# Nanobody substitutions against a SLAP domain-containing protein

A positively charged lysine stands on a loop of the target, a SLAP domain-containing protein from Bacilli, beside strands bearing valine, isoleucine and leucine. The binder is a 112-residue nanobody. Every structure here is computed, and every verdict on binding is a prediction drawn from the modeled interface, not a measurement.

Target sequence: MTQTLQFEAAWDKTIANKDREKIKQEFIRVKENLSKEEKIQFTTLGHAINHKGELLVTVLVHNTSNSDFTFHHDTIQYHANGELIAGHIFTIPRLVIEKETSIPWTFIFPKQQILKKEIPSNGVILINKTSISGGFPSSTTDR

Starting nanobody: EVQLVESGGGLVQAGGSLRLSCVASGIGAKIDVMAWYRQPPGNERDWVATIYRSQKVYADSVKGRFTVSRDNAKNTLYLQMNSLEPEDTATYYCWDTEKKIWGQGTLVTVSS

Computed backbone of the complex, before any changes:
Amino acid sequence: MTQTLQFEAAWDKTIANKDREKIKQEFIRVKENLSKEEKIQFTTLGHAINHKGELLVTVLVHNTSNSDFTFHHDTIQYHANGELIAGHIFTIPRLVIEKETSIPWTFIFPKQQILKKEIPSNGVILINKTSISGGFPSSTTDR
Amino acid sequence: EVQLVESGGGLVQAGGSLRLSCVASGIGAKIDVMAWYRQPPGNERDWVATIYRSQKVYADSVKGRFTVSRDNAKNTLYLQMNSLEPEDTATYYCWDTEKKIWGQGTLVTVSS
Repeated sequence: MTQTLQFEAAWDKTIANKDREKIKQEFIRVKENLSKEEKIQFTTLGHAINHKGELLVTVLVHNTSNSDFTFHHDTIQYHANGELIAGHIFTIPRLVIEKETSIPWTFIFPKQQILKKEIPSNGVILINKTSISGGFPSSTTDR
Repeated sequence: EVQLVESGGGLVQAGGSLRLSCVASGIGAKIDVMAWYRQPPGNERDWVATIYRSQKVYADSVKGRFTVSRDNAKNTLYLQMNSLEPEDTATYYCWDTEKKIWGQGTLVTVSS
């Protein structure tokens, strides 16, 4: 597997050098243990709440498949402590993740999609998980 | 009906290593989103690590020293602990986040 790390153009122009190095070190740490059976995988890098009360969850998105990937009507959930913290359906047509490529990305969960006041840092990202999935509003956004 | 049983704790000198196991048994014992917590003497339980499929998340205090892993065929969760420090002394618990079930705990003591 020849997994590479890329930065989306706007990210690449604005990211501080120390954050770039932290992301690179995290990619190097995880790339050898990525699943060959999970075509899209995540490494959580952190979260924050912005001034609008939106939950920002920053991840490495790993496309370990042989084809490009784009989010289209994909249910993304942040899950921690046995609970669904936030969920949203994402369509992000401008983000194309090339084959065998990892890219940092921030999912922005609207305030009304956040189900808990306290946001633990110990969460994981679930994609299209049917056992926890509920009906969520969708958006077509950059993020 | 599902039970989680930790093992592998013990006394170890600082700088040493231990590997903890957590075996899930019983009807419906399939593990999915799993975590390790620890409770230092006289303190509350602190989160250590979470695993879901290949996705792993660690507390800052253990990142780089601890590795969580799983064996789905054995319904077993592991925690490899390296470069142990006295501050790692605690009772370690596994946690099934969806079933909301704790294990009984295994004591780790790190001497200086």

Numbering is sequential along each chain, not by an antibody scheme. Each mutant is made from and compared with the reference, the best design so far.

Mutant 1. Binder aspartate 32 to isoleucine replaces a CDR1 salt bridge partner of target Lys129. The model suggests that this leaves affinity far lower than before. No reliable pose emerges, probably because a hydrocarbon side chain cannot pair with the lysine's charge.

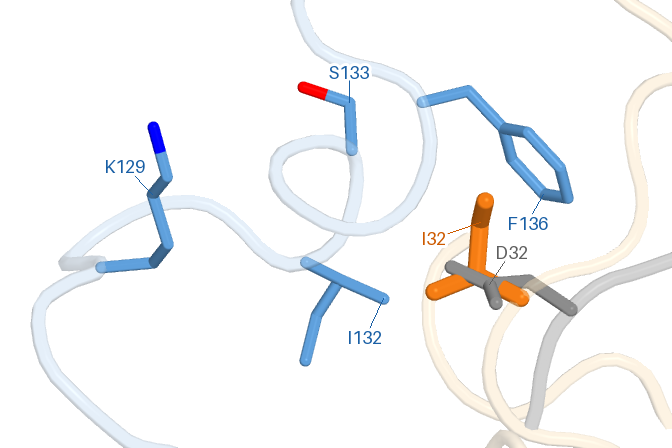
Aspartate 32 to isoleucine near target Lys129 and Ile132, with the old side chain gray, the new one orange and target residues blue. Here and below, any dashes link polar atoms that lie close in one sampled model; the discussion ignores those that don't recur across predictions.

Mutant 2. Binder glutamine 55 to leucine alters a CDR2 residue that rests against target Phe42 and Val124 and hydrogen bonds to Thr44 and the Ile125 backbone. The predicted takeaway is that binding deteriorates sharply. The model cannot place this mutant with confidence. Leucine may suit the nonpolar neighbors, but it has no amide to bond with the strands.

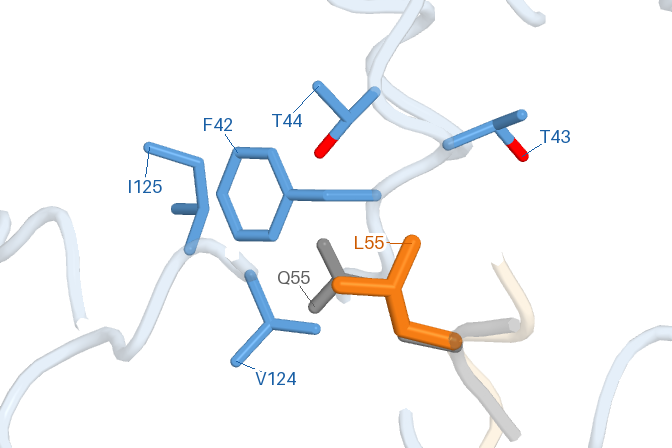
Glutamine 55 to leucine, laid onto the reference pose, with target Phe42, Thr44, Val124 and Ile125.

Mutant 3. Binder serine 54 to threonine adds a methyl group to a CDR2 residue hydrogen bonded to target Glu38 and Gln41. When it is modeled, the complex is essentially unaffected, and the reference stays. Threonine keeps the Gln41 bond and touches Ser35. Its bonding to Glu38 goes, but binder Arg53 gains a salt bridge there, which may compensate.

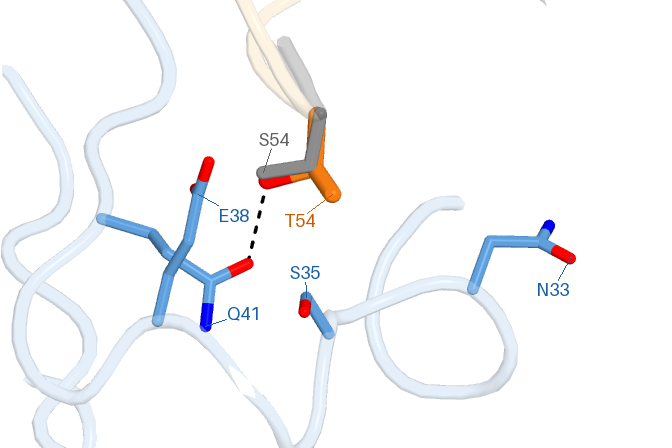
Serine 54 to threonine among target Ser35, Glu38 and Gln41.

Mutant 4. Binder glutamine 55 to methionine again removes the amide that bonds to target Thr44 and the Ile125 backbone. This variant is one to drop, as it is predicted to bind far worse. Its pose is uncertain. Even a flexible nonpolar chain fails to replace glutamine, which points to a need for hydrogen bonding.

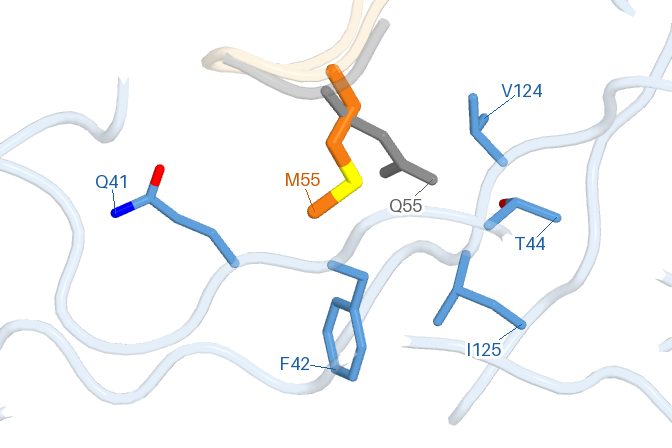
Glutamine 55 to methionine beside target Phe42, Thr44, Val124 and Ile125.

Mutant 5. Binder threonine 97 to tyrosine enlarges a CDR3 residue that only grazes target His79 and Gly82. It is worth a look, because it greatly improves predicted binding, and it becomes the reference. The ring lies against target His79 and Ile132, likely filling space that threonine leaves open.

The pose also shifts. In the binder framework, Tyr37 moves its hydrogen bond from target Asn81 to the Gly82 backbone, and Trp47 settles against Asn81 and Gly82. Binder Gln55 loses its bond to Thr44, and the Ser54 backbone its bond to Glu38.

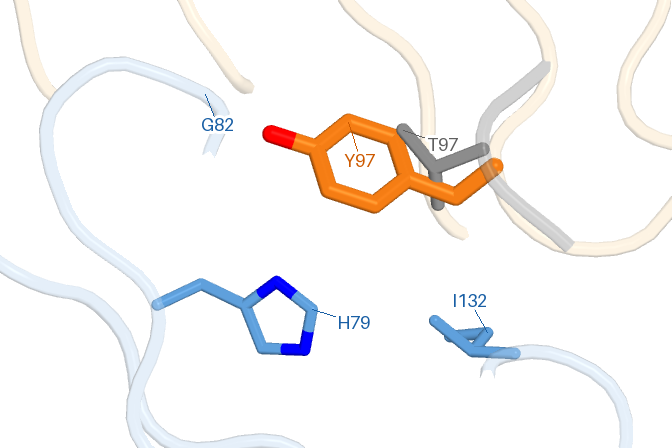
Threonine 97 to tyrosine, with the old binder laid onto the new pose, near target His79, Gly82 and Ile132.

Mutant 6. Binder arginine 53 to alanine trims a CDR2 side chain that now forms a salt bridge with target Glu38, bonds to the Ile40 backbone and lies near the like charge of Lys129. When it is applied, predicted binding strengthens, and this mutant becomes the reference, carrying Tyr97 with it. Alanine still touches Glu38. Binder Asn72 reaches target Glu37, while binder Glu98 parts from Lys129 and Asp32 comes close to the like charge of Glu38. Relief of repulsion from Lys129 may outweigh the lost salt bridges.

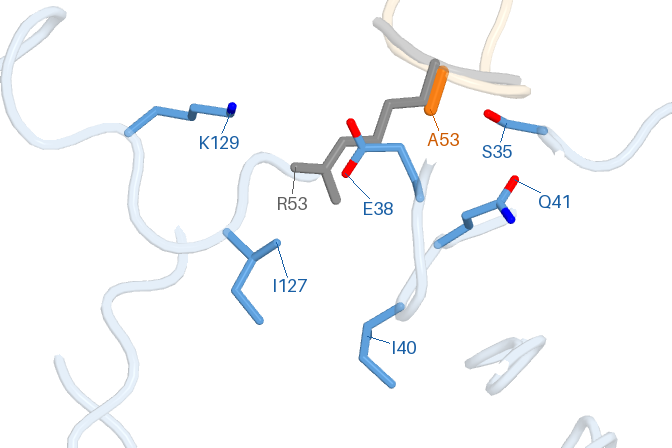
Arginine 53 to alanine near target Glu38, Ile40 and Lys129.

Mutant 7. Binder alanine 53 to leucine extends a side chain that touches only target Glu38. The model suggests that affinity stays about where it was, so alanine remains. Leucine reaches target Ser35, Lys39 and Gln41, but binder Trp47 loses contact with Asn122, and Tyr52 with Ile125. The gains and losses seem to cancel.

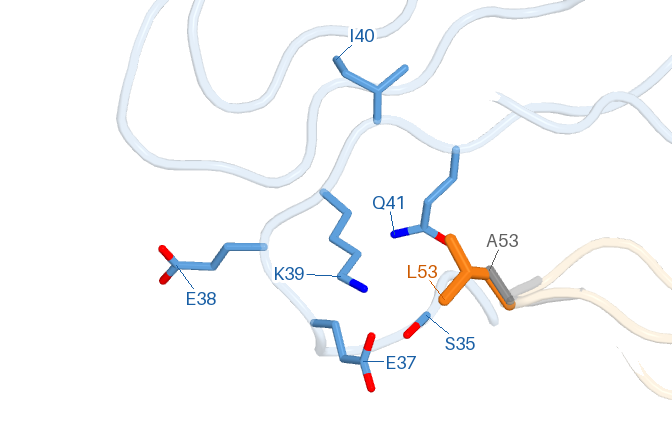
Alanine 53 to leucine among target Ser35, Glu38, Lys39 and Gln41.

Mutant 8. Binder tyrosine 52 to aspartate replaces a CDR2 ring lying against target Ile125, Leu126 and Lys129. Here the predicted takeaway is that binding deteriorates severely. No dependable pose is found. Although a negative charge might attract the lysine, a short carboxylate is probably poor cover for this largely nonpolar patch.

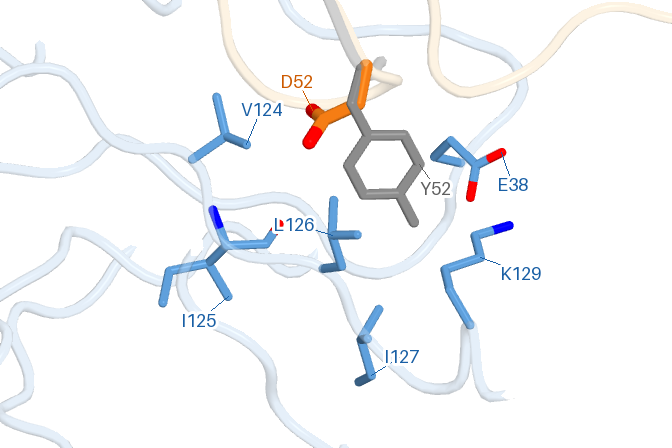
Tyrosine 52 to aspartate, laid onto the reference pose, with target Ile125, Leu126 and Lys129.

Mutant 9. Binder glutamate 98 to leucine changes a CDR3 residue that hydrogen bonds to target Ser131 and touches Ile132 in a helix. When it is modeled, the complex is strongly destabilized. Leucine leans on target Lys129 instead, and binder Tyr97 gains contact with Gly82. Neither appears to make up for the lost hydrogen bond and the negative charge near the lysine.

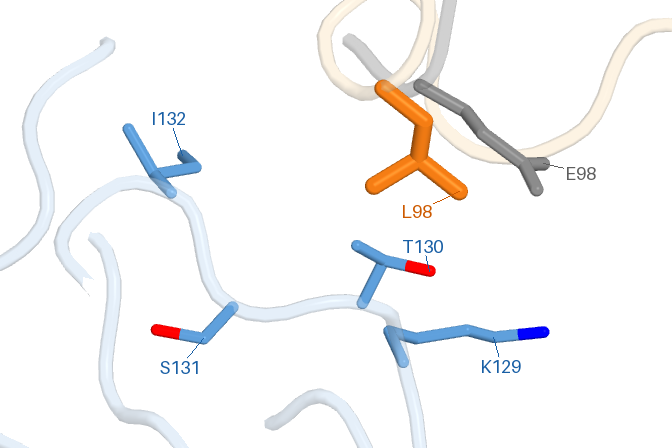
Glutamate 98 to leucine beside target Lys129, Ser131 and Ile132.

Mutant 10. Binder alanine 53 to tyrosine puts a large ring where a methyl group meets target Glu38. The variant is one to drop, with far weaker predicted binding. Tyrosine still touches only Glu38, and the pose shifts. Since leucine is tolerated, the likely problem is the ring's rigid shape more than added size alone.

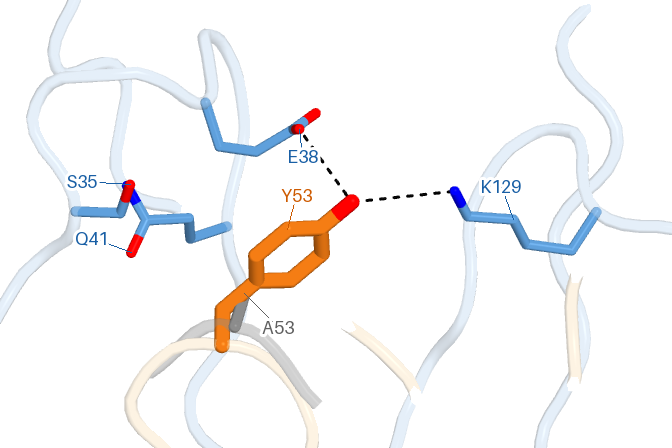
Alanine 53 to tyrosine near target Ser35, Glu38 and Gln41.

Mutant 11. Binder alanine 53 to histidine brings a smaller, polar ring to the same contact with target Glu38. It is worth a look, because it impairs predicted binding, though less than tyrosine does. Histidine adds a hydrogen bond to Glu38, while binder Trp47 loses contact with target Asn122. The new bond apparently does not repay the cost of fitting a ring here.

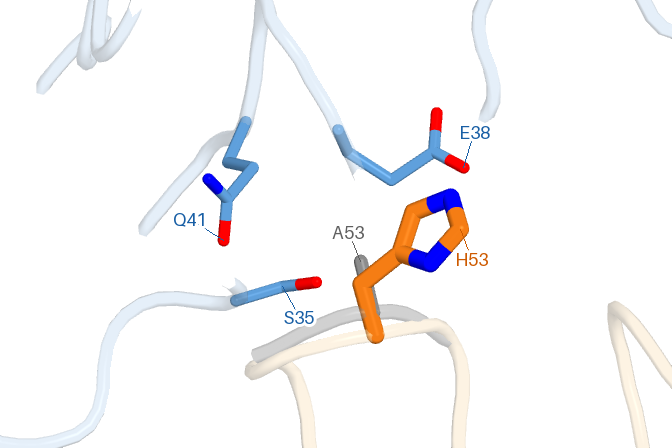
Alanine 53 to histidine with target Ser35, Glu38 and Gln41.

Mutant 12. Binder tyrosine 52 to phenylalanine removes just the hydroxyl from the ring that covers target Ile125, Leu126 and Lys129. When it is applied, predicted binding weakens greatly. Phenylalanine keeps Leu126 and Lys129 but no longer reaches Ile125, and binder Trp47 leaves target Asn122. The tyrosine shows no hydrogen bond to the target, so the contacts do not fully explain so large a loss.

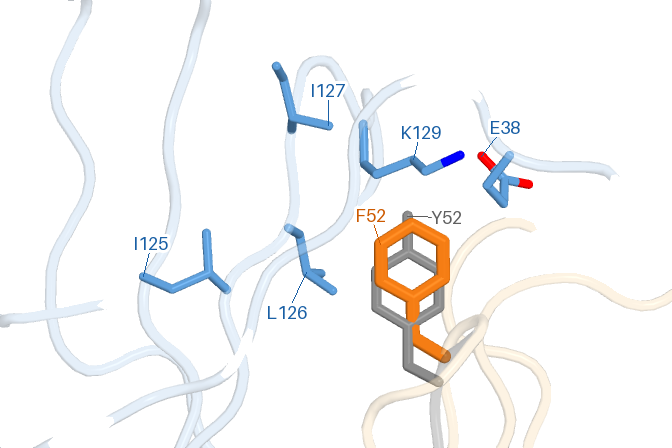
Tyrosine 52 to phenylalanine against target Ile125, Leu126 and Lys129.

Mutant 13. Binder tyrosine 97 to lysine swaps the ring against target His79 and Ile132 for a flexible, charged chain. The model suggests that this leaves affinity far below the reference. It finds no convincing pose, plausibly because lysine offers no broad face to either residue and brings a charge that is costly to bury.

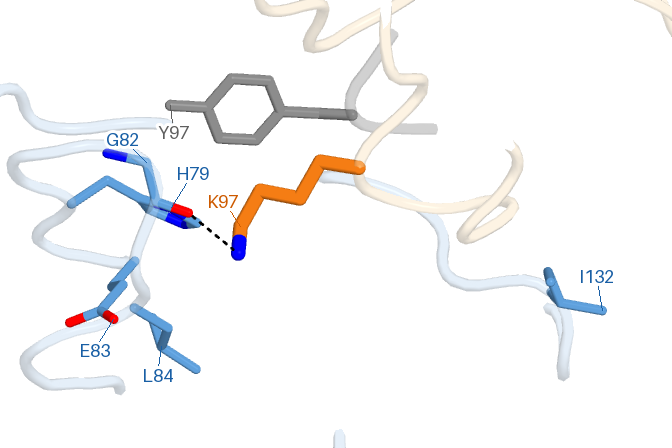
Tyrosine 97 to lysine near target His79, Gly82 and Ile132.

Mutant 14. Binder tyrosine 97 to isoleucine puts a shorter, branched side chain at the contact with target His79 and Ile132. The takeaway is that predicted binding deteriorates. Isoleucine only brushes His79. Binder Val33 and Glu98 gain contact with target Lys129, and Glu98 bonds to the Thr130 backbone, without making up the difference. Position 97 seems to need a ring's reach as well as nonpolar surface.

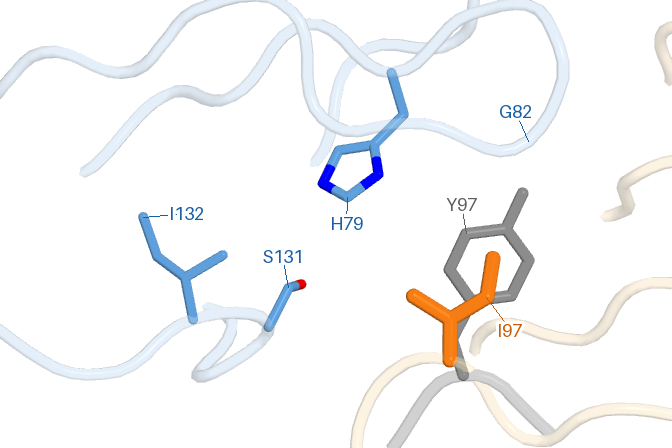
Tyrosine 97 to isoleucine near target His79, Gly82 and Ile132.

Mutant 15. Binder aspartate 32 to glutamine neutralizes a residue that forms a salt bridge with target Lys129 but also sits near the like charge of Glu38. When it is modeled, the complex is destabilized. Glutamine avoids the repulsion and keeps a hydrogen bond to Lys129. Taken with the larger loss for isoleucine, this suggests that a polar partner helps the lysine and a charged one helps more.

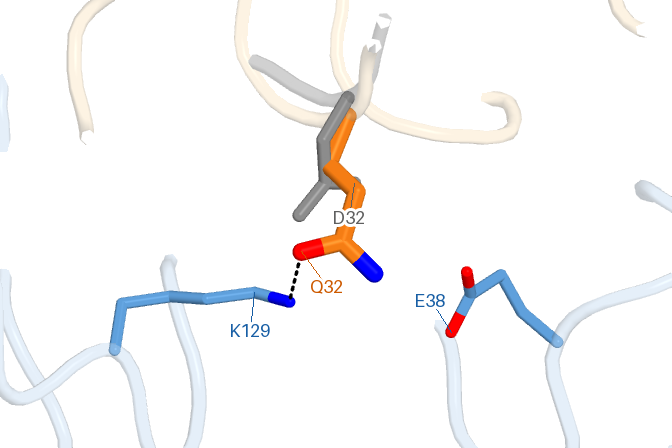
Aspartate 32 to glutamine with target Glu38 and Lys129.

The best design overall is mutant 6, which combines threonine 97 to tyrosine with arginine 53 to alanine. It is predicted to bind far better than the starting nanobody, and its interface is modeled with confidence.

Final nanobody: EVQLVESGGGLVQAGGSLRLSCVASGIGAKIDVMAWYRQPPGNERDWVATIYASQKVYADSVKGRFTVSRDNAKNTLYLQMNSLEPEDTATYYCWDYEKKIWGQGTLVTVSS

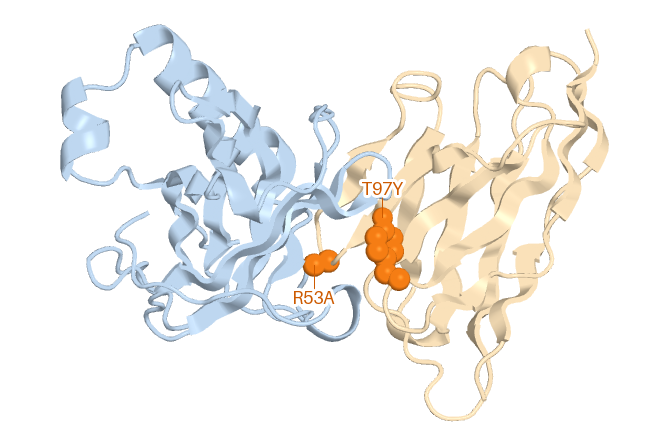
The final complex, with the target pale blue, the binder pale orange and the side chains that differ from the start as orange spheres.

The predictions favor a binder with a negative charge at position 32 for target Lys129, and a tyrosine at 97 against His79 and Ile132. Along the target's Val124 to Leu126 strand, they favor tyrosine at binder position 52 and glutamine at 55, the latter bonding to the Ile125 backbone. Glutamate is preferred at 98, where it bonds to target Ser131. Near target Glu38 and Gln41, alanine or leucine suits position 53, and serine or threonine suits 54. Framework Tyr37 and Trp47 meet the target's loop around Gly82, but no mutant tests them.

The predictions argue against nonpolar replacements at binder positions 32, 55 and 98, against arginine or a ring at 53, and against giving up either tyrosine at 52 and 97, even for phenylalanine at 52.